# Recognizing an acidic surface on a DUF2007 protein

A carboxylate is comfortable in water, and a binder that covers one must replace the hydrogen bonds it takes away. This site, on a DUF2007 domain-containing protein from Gammaproteobacteria, posed that problem repeatedly: acidic side chains lined a helical face, beside an arginine and a hydrophobic strand. The binder was an antibody Fv. Every structure and outcome described here was computed, and none was measured.

Target sequence: MYKTITATYTDKFALENVADELVNKDIPRENFFIDEKTSQVKVMMPESAESEIIDILNRHGPTEVH

Starting Fv: VH: QVQLVESGGGVVQPGRSLRLSCAASGFTFSDYKMHWVRQAPGKGLEWVAVIRPYGNDKSYIESVKGRFTISRDNSKNTLYLQMNSLRVEDTAVYYCALIGFEPDLEGNNWGQGTLVTVSS VL: DVVMTQSPLSLAVTLGQPASISCRSTQSLSIGGILTYLNWFQQRPGQSPRRLIYKASNRASGVPDRFSGSESGTDFTLKISRVEAEDVGLYYCMQYLQTPYTFGQGTKVEIK

Predicted complex (target, then binder):
């Protein structure tokens, strides 16, 4: 079962660093989306990958993770 | 303004070691991934290594793995490249560089380069 | 590895005329349809590289507006609308989406 998690960040270099880590960890590029206007990253993943994705998102200092 | 200044290049024999340094200023160094890029005489640009700001995450081109080590000291705003077991084909100008796209930073996103010559 | 292929490798242009350099990647460089990990660099004779274009189409600070970048799928184009004498040098595209990060072979721009 797939889930979507959204993380919000306060600055633009955090978005670049998150995207770099998602790519470097081989998260399929079609499974995540970066919105510079809202400063958010959305990641779709199977439930089995949820803890890994949350760890990646949290390394970059999000203000919210849903 | 961003400023990057490399040092530590020189002439060495094959099998020897050099350590390159890059002094950074004009930006929040600890927020950005940093790169080494090299250019052999008369040749194109070749990316060598990156060190990311989180957890000292590093990546290298295959030809230098096990021989080169990228590192950083965020308290000193300094990037390093330790080059061991140098080969003739490592001869190049070595640049430190900011290659990320956000925010767009004014100044020199590449250093002036430092020449490493490996010859008998 | 992502391969970046530039064409032409050498370009002779009359002053004041347009120039166009192409770069093709073997894989998509886009994240979520809006972030494109493609930069263009200029290296004047005897100088360090400098960034011209980031995210495929954005001019870096201090770059004249005669430089522009565009993308279509995996094809990328750098255009100089009116070539000036100081535009002589080497131009490189670079992808920095996947390690190993890779440059195109370079395009030498000369005045004829």
């Amino acid at each position: 079962m797939y889930k979507t998690i959204t993380a919000t960040y306060t600055d633009k270099f955090a978005l670049e660093n998150v995207a770099d880590e998602l790519v470097n960890k081989d998260i399929p590029r079609e499974n995540f989306f970066i919105d510079e206007k809202t400063s958010q990253v959305k990641v779709m993943m199977p439930e089995s990958a949820e803890s890994e994705i949350i760890d990646i998102l949290n390394r970059h200092g999000p203000t919210e993770v849903h | 303004q961003v400023q990057l200044v490399e040092s530590g290049g020189g002439v060495v024999q094959p099998g020897r070691s050099l350590r390159l340094s890059c002094a950074a200023s004009g930006f929040t160094f600890s927020d950005y991934k940093m790169h080494w890029v090299r250019q052999a005489p008369g040749k194109g640009l070749e990316w060598v290594a990156v060190i990311r700001p989180y957890g000292n995450d590093k990546s290298y081109i295959e030809s230098v793995k096990g021989r080169f080590t990228i590192s950083r000291d965020n308290s000193k705003n300094t990037l390093y490249l330790q080059m061991n077991s140098l080969r003739v084909e490592d001869t190049a100008v070595y640049y430190c560089a900011l290659i990320g796209f956000e925010p767009d930073l004014e100044g020199n996103n590449w250093g002036q380069g430092t020449l490493v010559t490996v010859s008998s | 590895d992502v391969v970046m292929t530039q064409s032409p490798l050498s370009l002779a242009v009359t002053l004041g005329q347009p120039a166009s350099i192409s770069c093709r990647s073997t894989q998509s460089l886009s994240i979520g349809g809006i972030l494109t990990y493609l930069n263009w660099f200029q290296q004047r004779p005897g100088q360090s590289p400098r960034r011209l274009i980031y995210k495929a189409s954005n001019r870096a600070s201090g770059v004249p507006d005669r430089f522009s970048g565009s993308e279509s799928g995996t094809d990328f184009t750098l255009k100089i609308s009116r070539v000036e004498a100081e535009d002589v040098g080497l131009y490189y595209c670079m992808q920095y989406l996947q390690t190993p990060y890779t440059f195109g072979q370079g395009t030498k721009v000369e005045i004829k």

Numbering runs sequentially along each chain. Binder residues are marked HC (heavy chain) or LC (light chain), and unmarked residues belong to the target. Each variant was built on the best design so far and compared with it.

## The helical face and the neighboring strand

The first variant combined HC K33A with LC I31W. The lysine, in CDR-H1, had formed a salt bridge with D20, while the isoleucine, in CDR-L1, had rested against R29, F32 and I34. The pair was expected to reduce affinity, and no reliable pose emerged. Either the missing charge or crowding by the indole could have been responsible.

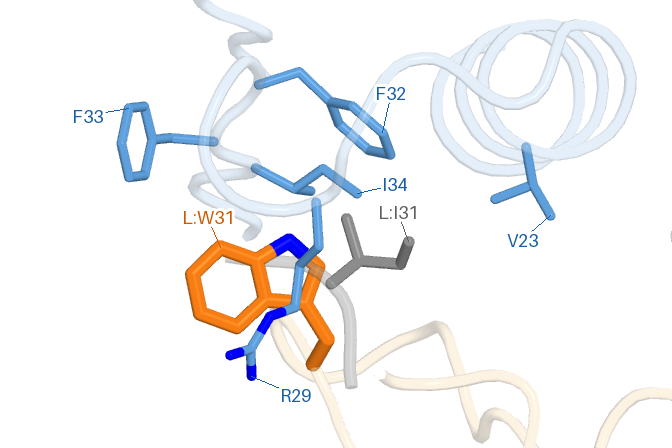
LC I31W beside target R29, F32 and I34, with the old side chain gray, the new one orange and target residues blue. In every panel, a dashed line is a polar contact in that particular model; a bond that most other predictions lack is treated as absent in the text.

In CDR-H2, HC R52N was paired with HC P53L. The arginine had formed a salt bridge with D20 and lain against N24, whereas the proline only grazed N17. Affinity was expected to fall, and the complex could not be modelled with confidence. Asparagine lacks arginine's reach and charge, although replacing proline may also have loosened the loop.

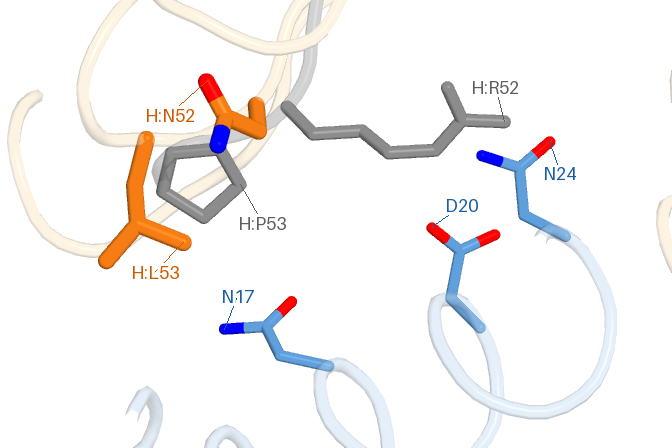
HC R52N and HC P53L, overlaid on the earlier pose, with target N17, D20 and N24.

LC Q98V altered a CDR-L3 glutamine that only brushed V23. This change alone was expected to reduce affinity, leaving the binding geometry uncertain. So faint a contact does not explain the loss; perhaps the branched valine suited the loop poorly.

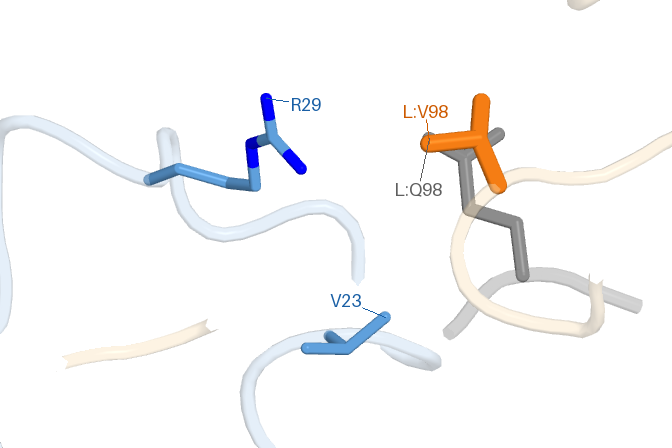
LC Q98V near target V23 and R29.

HC D31N came with HC R52P. The aspartate had leaned on F13 and hydrogen-bonded to N17 through the backbone, and the arginine had paired with D20. Reduced affinity was expected, with no dependable pose. Proline could not supply the salt bridge and may have bent CDR-H2, but the two effects were not separated.

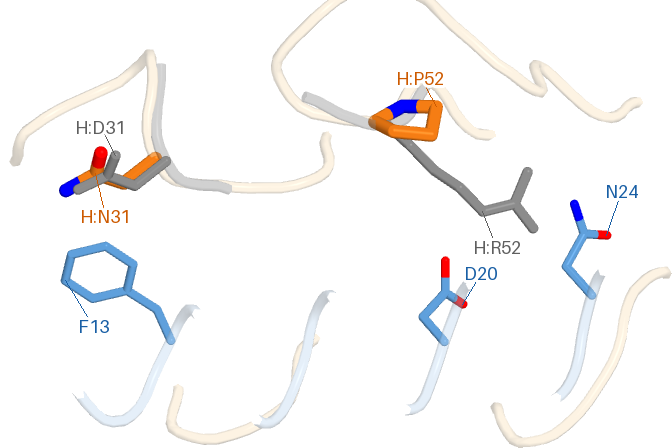
HC D31N and HC R52P, overlaid on the earlier pose, with target F13, D20 and N24.

HC P53V and HC Y54A replaced the proline near N17 and a tyrosine that hydrogen-bonded to D20 while covering E21 and H60. Together they were expected to lower affinity, and the model gave no clear placement. Alanine offered neither hydroxyl nor ring, a plausible cost alongside any change in loop shape.

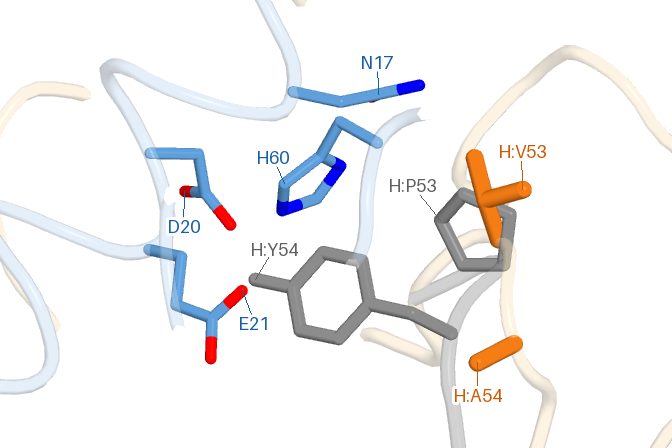
HC P53V and HC Y54A, overlaid on the earlier pose, with target N17, D20, E21 and H60.

The next variant carried HC F101P and LC L97A. The CDR-H3 phenylalanine had packed against E16 and made a backbone hydrogen bond to it; the CDR-L3 leucine had lain along R29. Affinity was expected to decline, and the pose was unresolved. Proline has no backbone NH to donate and alanine covers little surface, so either change may have contributed.

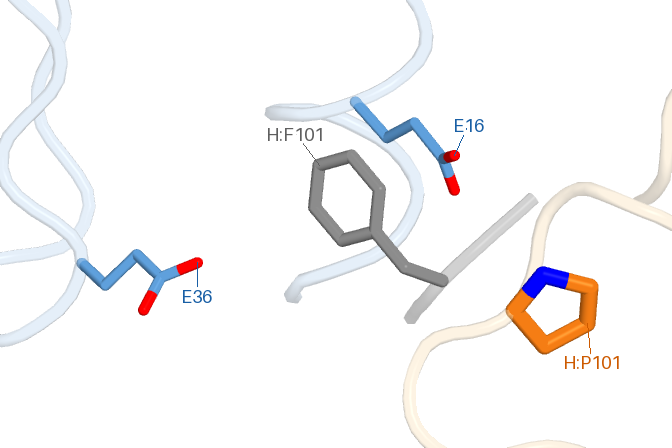
HC F101P, overlaid on the earlier pose, with target E16 and E36.

LC S28N and LC L97Y both involved neighbors of R29, which the serine had engaged through a backbone hydrogen bond and the leucine through packing. The combination was expected to reduce affinity and yielded no trustworthy pose. Two larger side chains may have crowded the arginine.

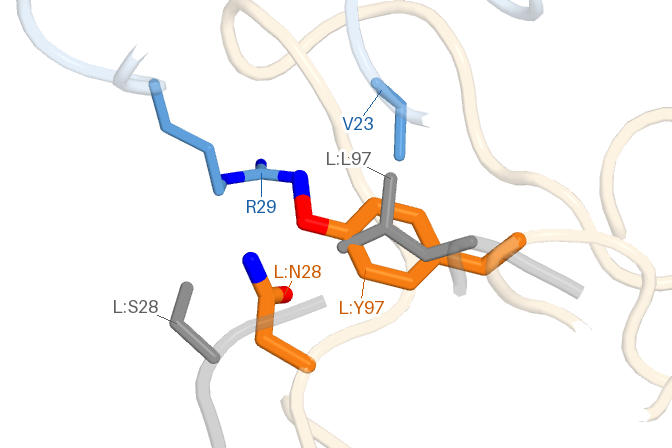
LC S28N and LC L97Y near target V23 and R29.

LC Y101R exchanged a CDR-L3 tyrosine that had hydrogen-bonded to D20. The expected result was reduced affinity, without a convincing model of the complex. With HC K33 and HC R52 already at that carboxylate, another cation may have been repelled where a neutral donor fitted.

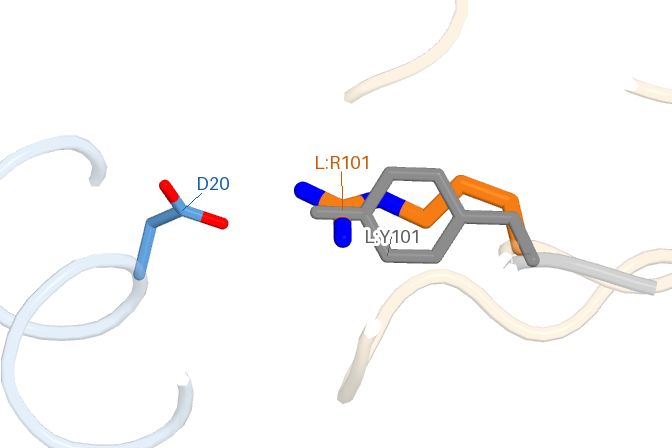
LC Y101R, overlaid on the earlier pose, with target D20.

## The flanks at F13 and I34

HC D31R was combined with LC L35Y. The aspartate had contacted F13 and N17, and the CDR-L1 leucine had sat against I34 and E36. This variant was expected to enhance affinity and became the best design so far. HC R31 kept the old contacts and added a salt bridge to D11, while LC Y35 kept its packing and hydrogen-bonded to E36. Both changes gave a carboxylate a partner, which probably outweighed packing lost at D20, K12 and F13, though neither could be credited alone.

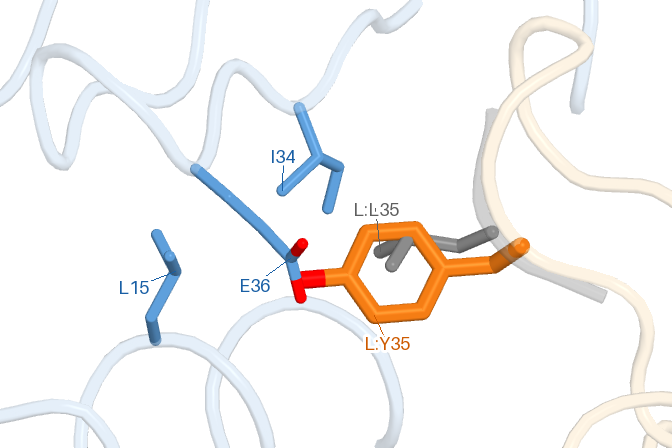
LC L35Y with target L15, I34 and E36.

HC Y32D and HC R52K replaced a tyrosine resting on F13 and the arginine that paired with D20 and touched N24. They were expected to reduce affinity sharply. The aspartate scarcely reached F13, and the lysine hydrogen-bonded to N24 without bridging to D20. Contacts from HC K33, HC D57 and LC Y35 also disappeared. Positive charge alone apparently did not reproduce arginine's geometry, but the lost ring may have mattered too.

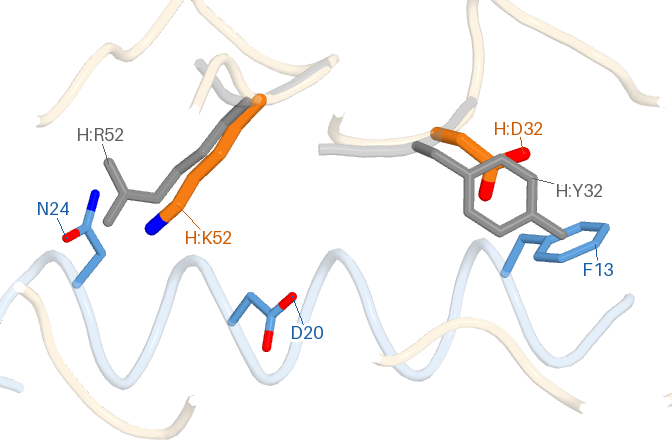
HC Y32D and HC R52K with target F13, D20 and N24.

HC E102D shortened a CDR-H3 glutamate that now lay against F13, and LC Y37F removed the hydroxyl from a CDR-L1 tyrosine that skimmed A19. Enhanced affinity was expected, and both changes were carried forward. HC D102 made only marginal contact with F13, but LC F37 packed against E16. LC I31 gained packing on R29 and I34, and LC Y35 switched its hydrogen bond from E36 to E16. The light-chain loop seemed to have seated more closely, though either change could have prompted this.

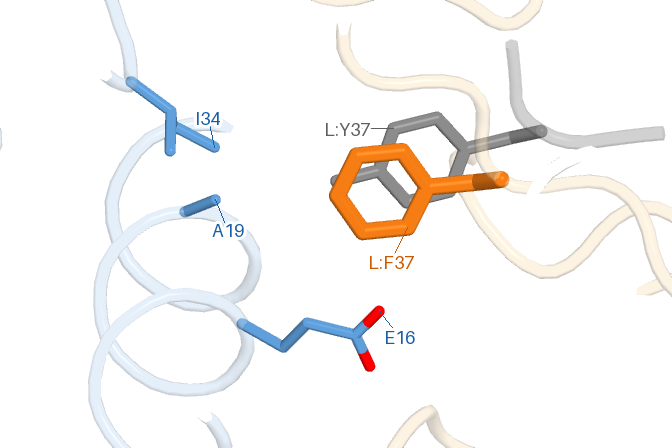
LC Y37F with target E16, A19 and I34.

HC R31D restored the original aspartate in place of the arginine contacting D11, F13 and N17. With it came LC I31L, at the position touching R29, F32 and I34. A large reduction in affinity was expected, and no credible pose remained. Turning the salt bridge to D11 into a meeting of like charges was a likely cause, although the leucine could have shared the blame.

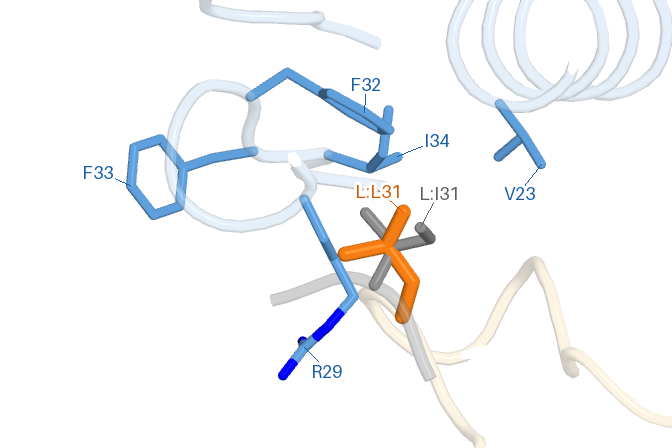
LC I31L beside target R29, F32 and I34.

LC I31L was then paired with LC Q98R, which replaced a glutamine that by now hydrogen-bonded to R29. This variant was also expected to reduce affinity, though less steeply. The leucine kept the isoleucine's partners, while the arginine lay against V23 without the bond to R29. LC I34 lost its packing on F33, and LC F37 its packing on E16. Placing a cation near R29 may have been costly, but a subtle misfit of leucine remained possible.

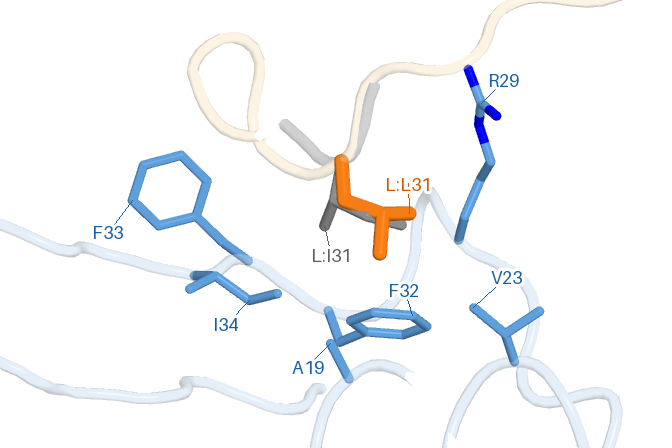
LC I31L with target V23, R29, F32, F33 and I34.

## Around R29, E16 and D20

LC L97Y, this time alone, replaced the leucine lying along R29. It was expected to reduce affinity greatly. The tyrosine packed against V23 and R29 and hydrogen-bonded to the latter, yet LC I31 lost R29, and both the LC Y35 hydrogen bond and LC F37 packing at E16 vanished. The larger ring probably won its contacts by displacing CDR-L1.

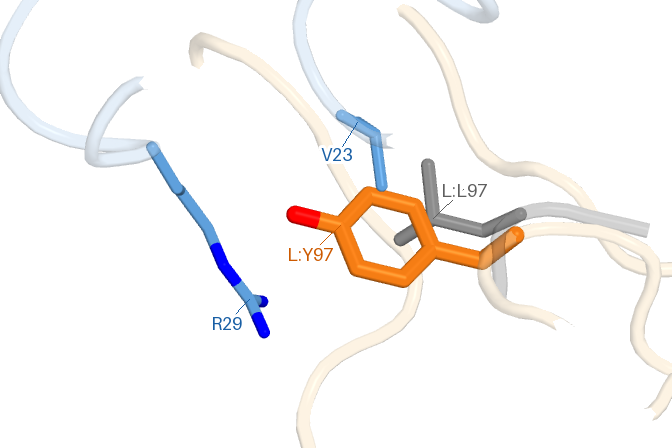
LC L97Y with target V23 and R29.

LC F37H put a polar ring where phenylalanine had pressed against E16. Affinity was expected to stay about the same, so phenylalanine was retained. The histidine hydrogen-bonded to E16, but LC Y96 lost its own bond there and LC Y35 left I34. Elsewhere, HC D102 paired with K12 and HC Y54 touched N17, while HC D57 came close to the like-charged E21. Gains and losses apparently cancelled.

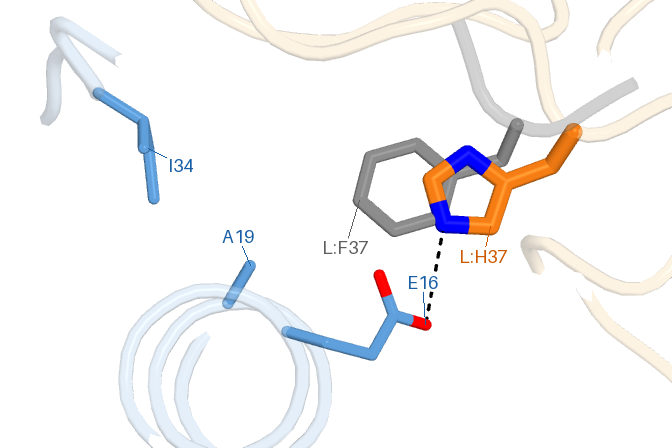
LC F37H with target E16, A19 and I34.

HC R52L changed only the arginine that formed a salt bridge with D20. A steep drop in affinity was expected, and the Fv could not be placed reliably. Leucine offered the carboxylate neither charge nor hydrogen bonds. This isolated result agreed with the asparagine, proline and lysine variants, suggesting that the guanidinium group itself mattered.

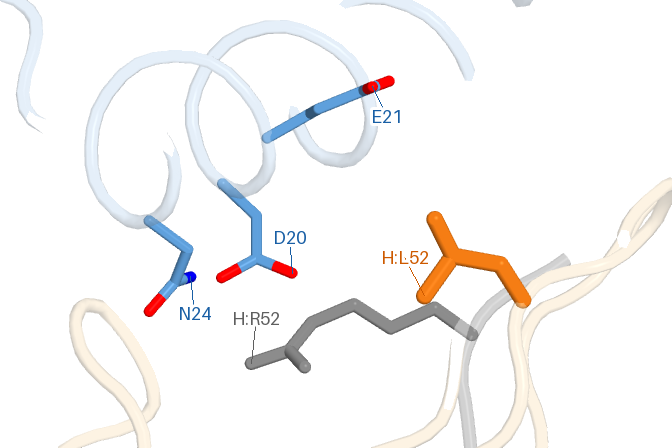
HC R52L near target D20, E21 and N24.

HC F101Y added a hydroxyl to the residue that made a backbone hydrogen bond to E16. Little difference in affinity was expected, and the change was not kept. The tyrosine only grazed E16, and LC I34 lost contact with F33. The hydroxyl seemed to find no useful partner, and the lost contacts apparently counted for little.

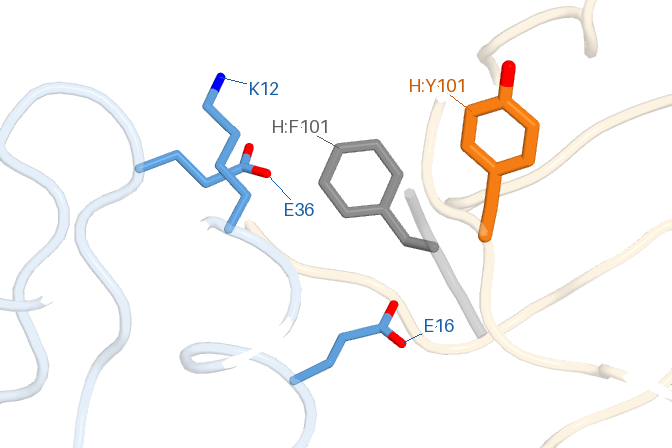
HC F101Y with target K12, E16 and E36.

LC T36F replaced a CDR-L1 threonine that had no persistent contact with the target. The change was expected to enhance affinity and was kept. Phenylalanine made no lasting contact either, so the contacts did not explain the gain. The ring may have steadied the loop between LC Y35 and LC F37.

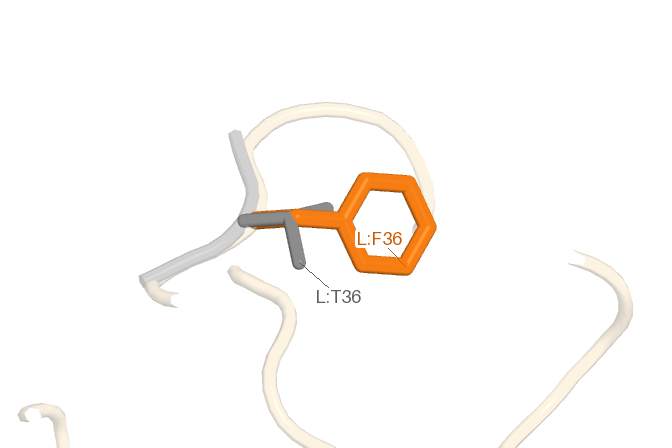
LC T36F, with no target residue close enough to be drawn.

## What the site asks of a binder

The best design overall carried HC D31R and HC E102D together with LC L35Y, LC T36F and LC Y37F. It was expected to have much higher affinity than the starting Fv, although its interface was modelled with only moderate confidence.

Final Fv: VH: QVQLVESGGGVVQPGRSLRLSCAASGFTFSRYKMHWVRQAPGKGLEWVAVIRPYGNDKSYIESVKGRFTISRDNSKNTLYLQMNSLRVEDTAVYYCALIGFDPDLEGNNWGQGTLVTVSS VL: DVVMTQSPLSLAVTLGQPASISCRSTQSLSIGGIYFFLNWFQQRPGQSPRRLIYKASNRASGVPDRFSGSESGTDFTLKISRVEAEDVGLYYCMQYLQTPYTFGQGTKVEIK

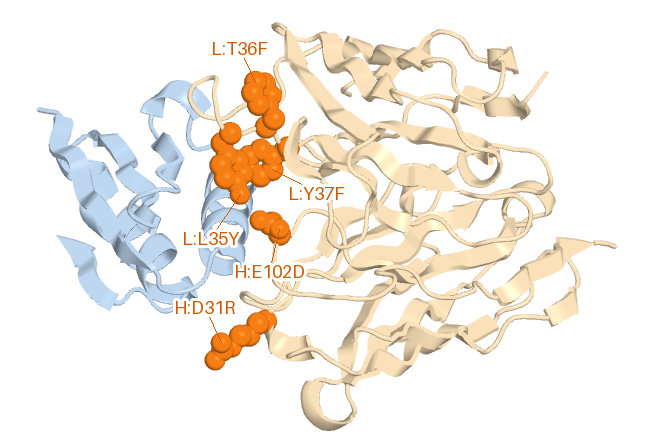
The final complex, with the target pale blue, the binder pale orange and side chains that differ from the start shown as orange spheres.

The predictions favored surrounding D20 with cations at HC K33 and HC R52 and neutral donors at HC Y54 and LC Y101. Other carboxylates had partners too: HC R31 for D11, LC K55 for E36, and the tyrosines LC Y35 and LC Y96 for E16, beside which phenylalanine or histidine served at LC position 37. Packing came from HC Y32 against F13, LC I31 against R29, F32 and I34, and LC L97 along R29. Behind the contact surface, phenylalanine was preferred to threonine at LC position 36.

The predictions disfavored replacing HC R52, adding a further cation at D20, putting valine at LC position 98, and enlarging LC L97 to tyrosine. On the weaker evidence of paired changes, they also argued against acidic side chains in CDR-H1 near D11 and F13, and against altering LC I31. A new hydrogen bond was favored only when the surrounding interface could accommodate it.